Mutating an antibody Fv against a Lysinibacillus acyl carrier protein

A lysine on a loop of this acyl carrier protein stands out in a site rich in nonpolar and acidic side chains, and two aspartates of the starting antibody converge on it. Nothing here is measured in a lab: the structures are predicted, and each effect is called from the prediction model's score for the interface.

Target: MDNNIYEKILNILQEIRPDINFTSSEGLISNEILDSFDVITIISLIMEEFLIKIDVDDITPEYFDSVTNIVTLVQKNINHG

Starting Fv: VH: QVQLVQSGAEVKKPGASVKVSCKASGYTFTLYDISWVRQAPGQGLEWMGWIDPDDGETSYNQKLQGRVTMTTDTSTSTAYMELRSLRSDDTAVYYCARLPFHRSSPEDYWGQGTLVTVSS VL: DIVMTQSPDSLAVSLGERATINCKSSQSLIFENFGLNYLTWYQQKPGQPPKLLIYWASFRASGVPDRFSGSGSGTDFTLTISSLQAEDVAVYYCQSFLNSKLTFGQGTKLEIK

Predicted complex (target, then binder):
Amino acid sequence: MDNNIYEKILNILQEIRPDINFTSSEGLISNEILDSFDVITIISLIMEEFLIKIDVDDITPEYFDSVTNIVTLVQKNINHG
Amino acid sequence: QVQLVQSGAEVKKPGASVKVSCKASGYTFTLYDISWVRQAPGQGLEWMGWIDPDDGETSYNQKLQGRVTMTTDTSTSTAYMELRSLRSDDTAVYYCARLPFHRSSPEDYWGQGTLVTVSS
Amino acid sequence: DIVMTQSPDSLAVSLGERATINCKSSQSLIFENFGLNYLTWYQQKPGQPPKLLIYWASFRASGVPDRFSGSGSGTDFTLTISSLQAEDVAVYYCQSFLNSKLTFGQGTKLEIK
Repeated sequence: MDNNIYEKILNILQEIRPDINFTSSEGLISNEILDSFDVITIISLIMEEFLIKIDVDDITPEYFDSVTNIVTLVQKNINHG
Repeated sequence: QVQLVQSGAEVKKPGASVKVSCKASGYTFTLYDISWVRQAPGQGLEWMGWIDPDDGETSYNQKLQGRVTMTTDTSTSTAYMELRSLRSDDTAVYYCARLPFHRSSPEDYWGQGTLVTVSS
Repeated sequence: DIVMTQSPDSLAVSLGERATINCKSSQSLIFENFGLNYLTWYQQKPGQPPKLLIYWASFRASGVPDRFSGSGSGTDFTLTISSLQAEDVAVYYCQSFLNSKLTFGQGTKLEIK
């Protein structure tokens, strides 16, 4: 279950940015690896993949700064749905 | 493909109520909030409120003075907007629209509109 | 409450020329995270529902031609059509979506000169 969410998020990220190795990358936002257009695209794909809503106020650099933090955001919203 | 199909035009008398429906298709209904917007003839757009189909949470425009109620029926993927105590200045085209972000968002898809005429 | 004010109320522009529409918010629309602005532009052609054009002040919606661009930050925003086409005749609305409320500007009517 937990690894299933992680793998689905990796697939989403690799679809959007196939040029990036997300398994070895940190600071996706703080190191400017992803831009705001990437973030908005990621949110749309996550909502469809996991059948969840994302609060506009949760669109934060901290949540998107690593794959692990994106997993945390997804898990938060699955549990509330 | 995302589609929002609204109920047909209505003619009402002052003091009556109207309930407009908005049937959604092409996406998972509970994942997106629904916004309602109206436009009086020759006038601009006025936001009325939004509803979260998942839990029924709403936010309403205070200018409507509690005359509006928004509901959903998830079994039919349909949103409803009811406006009570109608006045002649409630004559407008009423739109539903989808919100991709929870609680506040741009409206990405719009219904075709429903003309409500309040005859004085 | 946020007040959104557009200028001009109407304008006429020749085909192929540049059209500029301004939008001013009574409050800053900056979302502190990412520096994004809670500002949207819509296009409404006669007899049609509004259509999403620009979101987060500067991102074009899917299928929107490159001639449309949005700019500005904080309280002052601009929609630019770099080379006006006949199909661009419409009313254009800016909108704030700050604080779980959606607020439209009064609209700007764009016509062919």

Numbering runs sequentially along each chain. Antibody residues are marked heavy or light, and the partners they touch belong to the target. The lysine is target K53, salt-bridged to heavy D33 and D52. Heavy CDR-H3 reaches target I43, I59 and the stretch from K53 to V56, while the light chain covers target S36, F37, V39, I40 and I59 to P61. Each mutant is built on and compared with the template, the best design so far.

The first mutant is heavy D54S with light L36F/Y38I. Heavy D54 grazes target K53 and G81, light L36 brushes S36, and light Y38 rests on V56. The mutant ranks lower than the template. It has no dependable pose, so contacts cannot explain the drop.

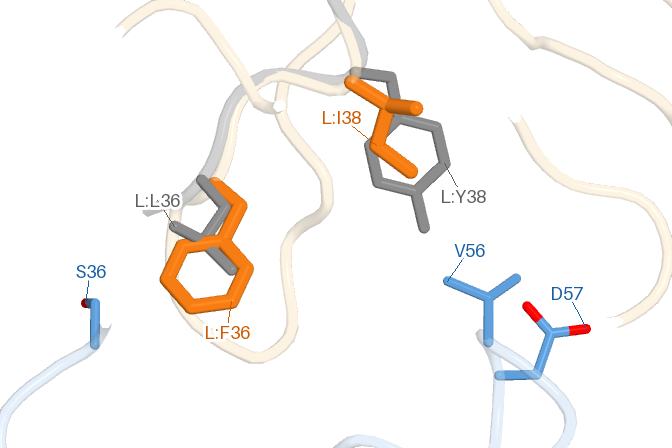
Light L36F/Y38I near target S36, V56 and D57, with old side chains gray, new ones orange and target residues blue. Here and below, any dashes link polar atoms that lie close in one sampled model; some don't hold up in repeat predictions, and the text doesn't count them.

Heavy T28F/D52Y/H102V replaces a threonine with no lasting contact, an aspartate paired with target K53, and a histidine that lies against K53 and D55 and forms backbone hydrogen bonds with I54 and V56. Predicted affinity decreases. The pose is uncertain, though giving up the salt bridge is one plausible cost.

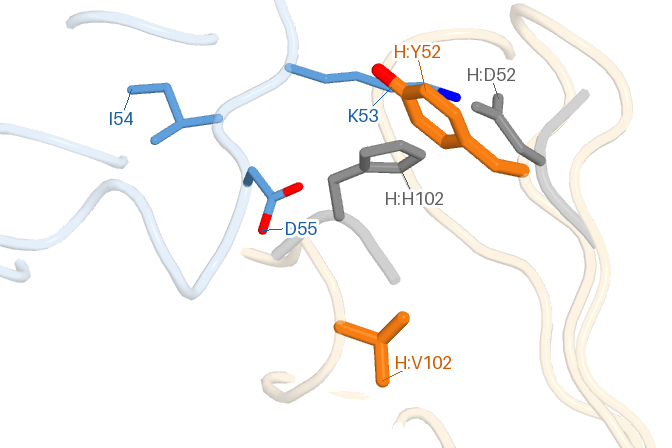
Heavy D52Y/H102V near target K53, I54 and D55, with the mutant overlaid on the template's pose.

Heavy R103W with light Y38F removes a salt bridge to target D55 and the hydroxyl of the tyrosine resting on V56. This mutant is far superior by the score and becomes the template. Heavy W103 lies against target I40, I43, M47, V56 and I59, while light F38 makes no lasting contact. Heavy Y32 gains a hydrogen bond to target E48, and light N33 one to the I59 backbone. Heavy F101 leaves target I59, and heavy H102 loses its contact with K53 and its bond to I54. A large ring probably suits this nonpolar patch better than a charge does, although neither mutation is tested alone.

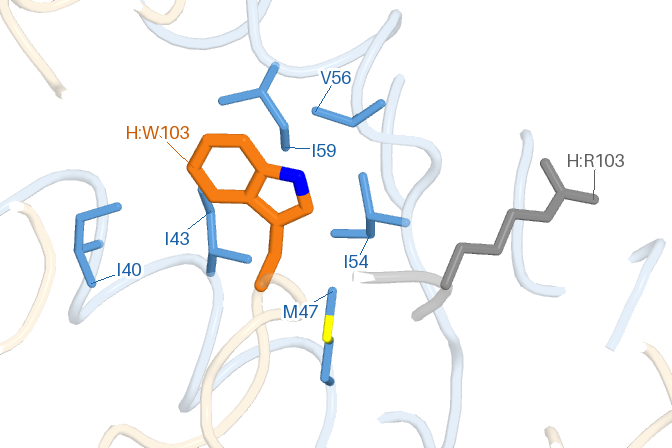
Heavy R103W among target I40, I43, M47, I54, V56 and I59, with the starting Fv overlaid on the mutant's pose.

Heavy L31D/W103Y with light F34Y alters that tryptophan, a leucine on target L51 and I52, and a phenylalanine surrounded by target I29, V39, I59, T60 and P61. The combination is expected to reduce affinity sharply. No reliable pose emerges, but all three mutations bring polar groups to largely nonpolar contacts, which may be costly.

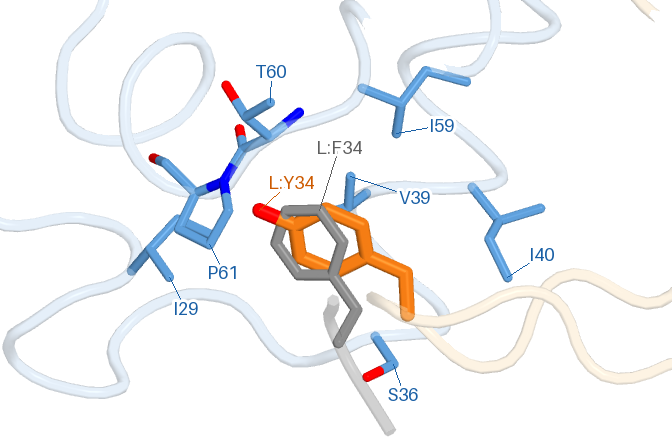
Light F34Y beside target I29, V39, I59, T60 and P61.

In heavy L31A/Y32T with light W56Y, the leucine again comes off target L51 and I52, the tyrosine is the one bonded to E48, and the tryptophan sits on I40. The mutant is inferior by the score. Heavy A31 only skims target L51 and K53, and heavy T32 only K53. Light Y56 keeps target I40, while light F59 loses S36. The shorter heavy side chains probably cannot reach their former partners well.

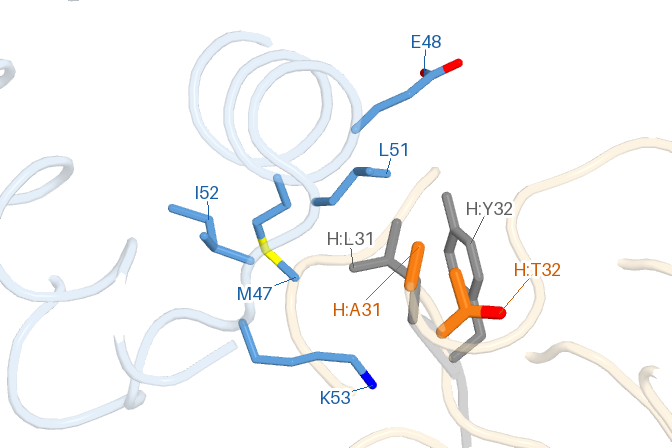
Heavy L31A/Y32T near target M47, E48, L51, I52 and K53.

Heavy T30L with light F34L/L36I changes a residue whose backbone bonds to target K53, the ring between V39 and P61, and a leucine now resting on S36 and I40. These mutations are predicted to impair binding. Heavy L30 merely grazes target K53. Light L34 meets target V39, I40 and I59 and bonds through its backbone to S36, but gives up I29, T60 and P61. Light I36 and F59 both lose target S36. Leucine may be too small to span the surface the ring covers.

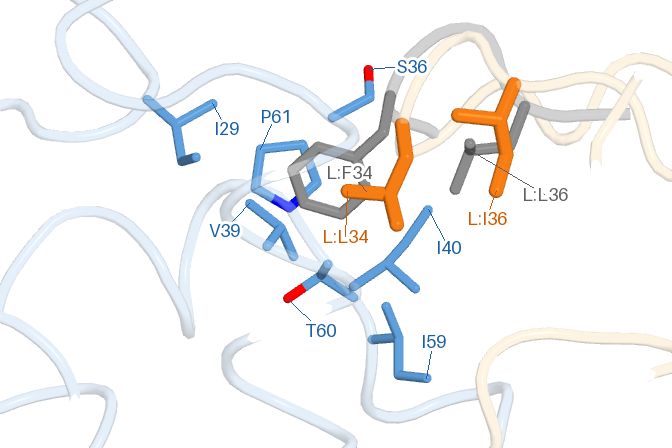
Light F34L/L36I near target I29, S36, V39, I40, I59 and P61.

Heavy L99Q/F101L with light L102W replaces three residues that have no persistent target contact in the template. Predicted affinity increases, and this mutant takes over as the template. Heavy L101 settles against target M47 and K53, and heavy W103 gains a hydrogen bond to the I54 backbone. Heavy Q99 and light W102 stay clear of the target. Leucine may fit here better than the rigid ring, but the other two mutations could contribute by shaping the loops.

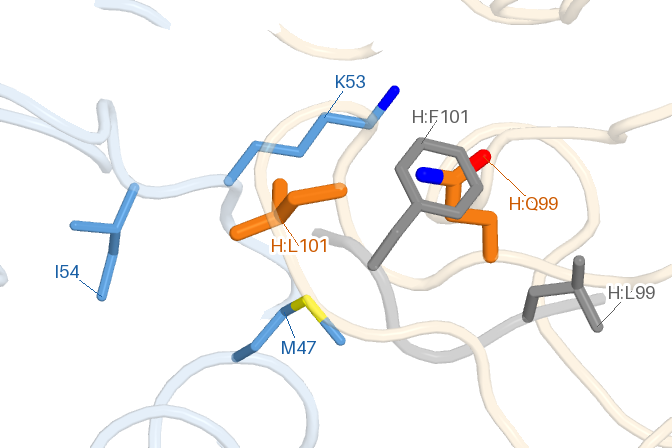
Heavy L99Q/F101L near target M47, K53 and I54, with the preceding template overlaid on the mutant's pose.

Next comes heavy L31I/Y32K with light N33V. Heavy L31 now touches target M47, L51 and I52, heavy Y32 bonds to E48, and light N33 bonds to the I59 backbone and touches P61. The mutant ranks much lower. Heavy I31 retains only target L51, and heavy K32 brushes K53 without pairing with E48. Light V33 touches target T60 and P61, but its side chain cannot hydrogen bond. Added contacts from heavy H102 and W103 apparently do not offset two lost bonds and reduced packing.

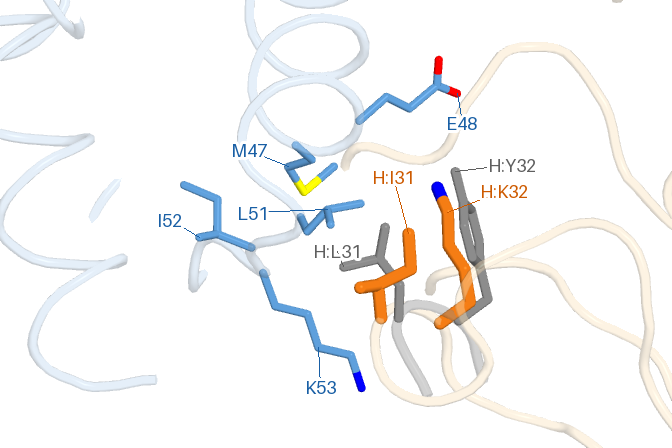
Heavy L31I/Y32K near target M47, E48, L51, I52 and K53.

Heavy L101F with light F59N restores the original ring where leucine meets target M47 and K53, and replaces a ring lying across S36, F37 and I40. Predicted affinity falls. Heavy F101 contacts target I43 and M47, and light N59 keeps only F37. A small polar amide is probably a poor cover for this helix face.

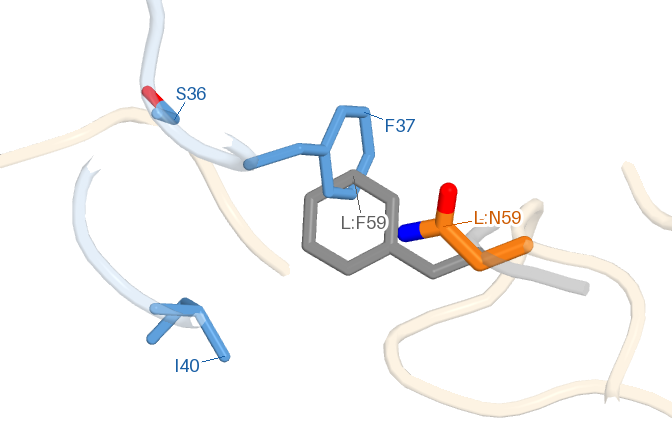
Light F59N beside target S36, F37 and I40.

Heavy P100L with light Y55W/F59L involves a proline with no regular contact, a framework tyrosine skimming target F37 and I40, and the same ring over S36, F37 and I40. The mutant is far inferior by the score. Heavy L100 reaches target M47, light W55 just brushes I40, and light L59 holds only F37. Nonpolar character alone seems insufficient at light 59, and losing the proline may also loosen CDR-H3.

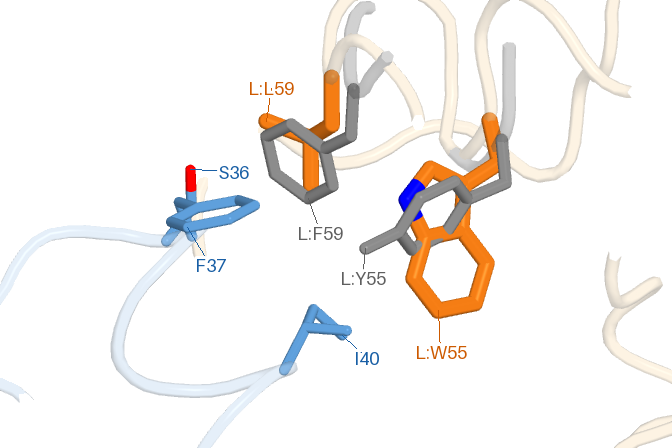
Light Y55W/F59L beside target S36, F37 and I40.

Heavy L101F with light L36F enlarges two leucines, one on target M47 and K53 and the other on S36 and I40. The pair is expected to reduce affinity. Light F36 adds target V39, but light F59 loses S36, and heavy F101 keeps only K53. The extra bulk may displace useful packing.

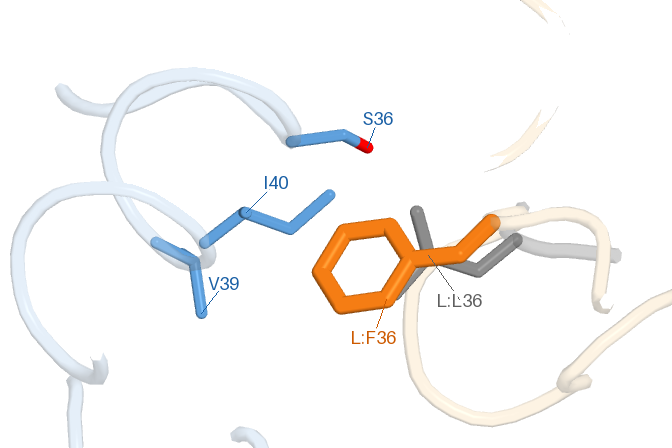
Light L36F against target S36, V39 and I40.

Heavy L31I/D54S with light F59I changes the leucine on target M47, L51 and I52, an aspartate at the fringe of K53, and the ring on S36, F37 and I40. It ranks lower. Heavy S54 still grazes target K53, and light F34 gains a backbone bond to S36. Heavy I31, however, holds only target L51, and light I59 only F37. Isoleucine, branched close to the backbone, seems to cover less at both positions.

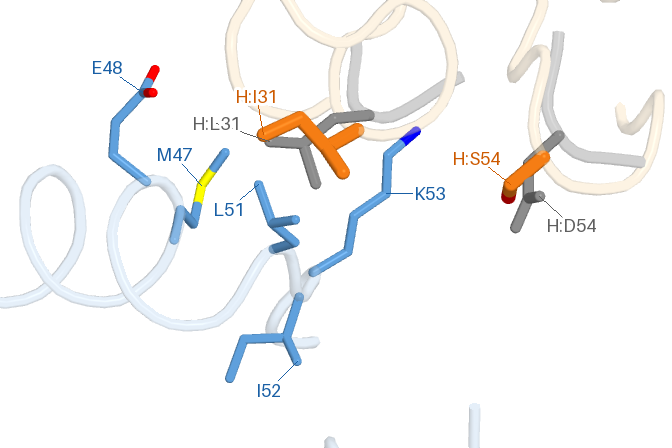
Heavy L31I/D54S near target M47, L51, I52 and K53.

Heavy L101W with light N33L/F34W replaces the leucine on target M47 and K53, the asparagine bonded to the I59 backbone, and its neighbor on I29, V39 and I59 to P61. The mutations are predicted to impair binding severely. Both tryptophans keep the old partners, and light W34 adds target S36 and its own bond to the I59 backbone. Light L33 touches only target P61, light F31 loses I59, and light F59 loses S36. The contacts do not readily explain so large a drop, though crowding is possible.

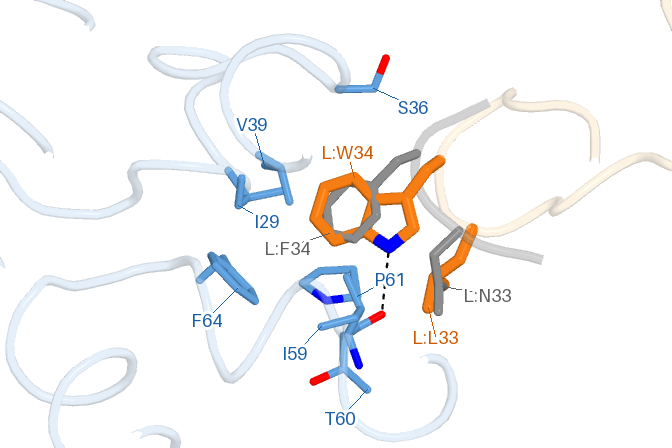
Light N33L/F34W near target I29, S36, V39, I59, T60 and P61.

Light Y55F/F59G trims the tyrosine at the edge of target F37 and I40 and deletes the side chain over S36, F37 and I40. Predicted affinity decreases steeply. Light F55 rests on target F37, which light G59 scarcely reaches. Heavy T28 gains target L51, light F34 gains S36 and light L36 gains F37, but these apparently cannot replace the missing ring.

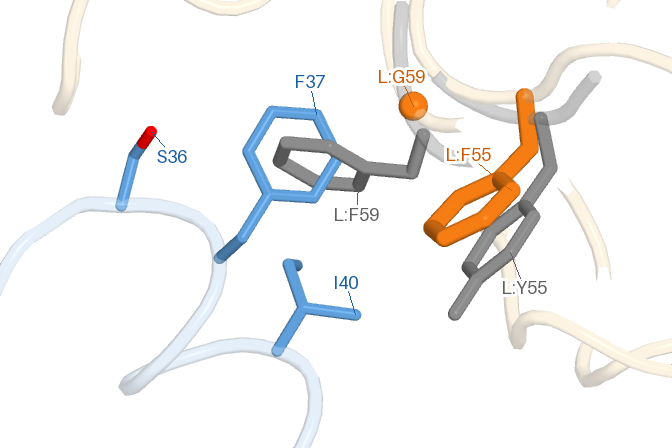
Light Y55F/F59G beside target S36, F37 and I40.

Heavy D52Y/L101F with light F59I alters the salt bridge to target K53, the leucine on M47 and K53, and the ring over S36, F37 and I40. This mutant ranks far below the template. Heavy Y52 leans on target K53, heavy F101 meets K53 and I54, and light I59 again holds only F37. Light F34 gains a backbone bond to target S36, while heavy T30 loses its own to K53. Rings probably cannot stand in for the lysine's polar partners.

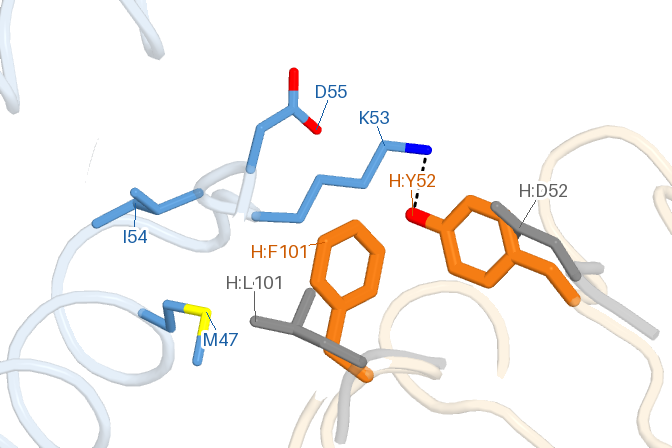
Heavy D52Y/L101F near target M47, K53, I54 and D55.

Heavy T28W with light N33M replaces a threonine skimming target L51 and the asparagine that bonds to I59 and touches P61. A large loss of affinity is expected. Heavy W28 rests on target L51, and light M33 keeps P61 without the bond. Light F59 slips off target S36 and I40. The missing hydrogen bond may have helped to position the light chain.

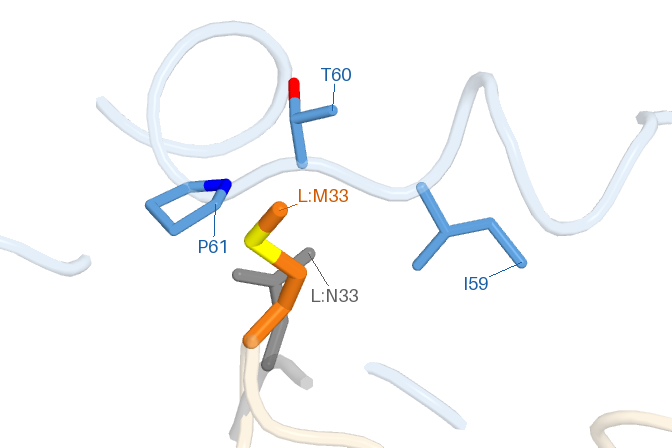
Light N33M beside target I59, T60 and P61.

Light F31N/N33Y changes a ring on target V56 and I59 and that same bonded asparagine. The mutant is markedly inferior by the score. Its pose is too uncertain to read, but losing both nonpolar cover and the amide's bond is a plausible cause.

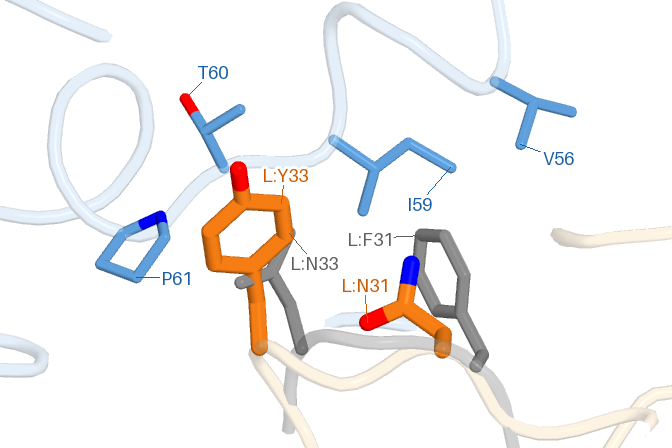
Light F31N/N33Y near target V56, I59, T60 and P61.

The best design overall carries heavy L99Q/F101L/R103W and light Y38F/L102W. It ranks far higher than the start, and its predicted interface is moderately confident.

Final Fv: VH: QVQLVQSGAEVKKPGASVKVSCKASGYTFTLYDISWVRQAPGQGLEWMGWIDPDDGETSYNQKLQGRVTMTTDTSTSTAYMELRSLRSDDTAVYYCARQPLHWSSPEDYWGQGTLVTVSS VL: DIVMTQSPDSLAVSLGERATINCKSSQSLIFENFGLNFLTWYQQKPGQPPKLLIYWASFRASGVPDRFSGSGSGTDFTLTISSLQAEDVAVYYCQSFLNSKWTFGQGTKLEIK

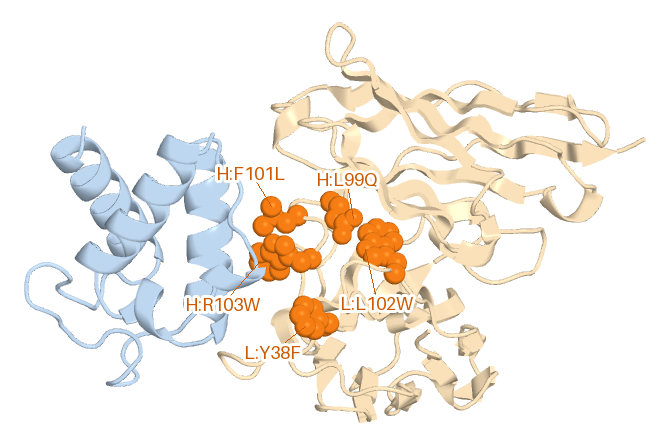
The final complex, with the target pale blue, the Fv pale orange and side chains that differ from the start as orange spheres.

Because mutations come in groups, preferences at single positions remain inferences. The predictions favor broad nonpolar cover of this target: tryptophan at heavy 103, lying over target D55, V56 and I59 and bonding to the I54 backbone; phenylalanine at light 31, 34 and 59, on target V56, the V39 and P61 surface, and the F37 helix face respectively; and leucine at heavy 31 and 101 around target M47. Light L36 and W56 complete the cover of target I40.

They also favor keeping a few polar anchors: heavy D52 and the heavy T30 backbone at target K53, heavy Y32 at target E48, and light N33 at the target I59 backbone. A salt bridge from heavy 103 to target D55 appears dispensable. The changes to avoid are smaller side chains at light 59, loss of the amide at light 33, polar groups on the nonpolar patches, and bulky rings at heavy 52 or 101.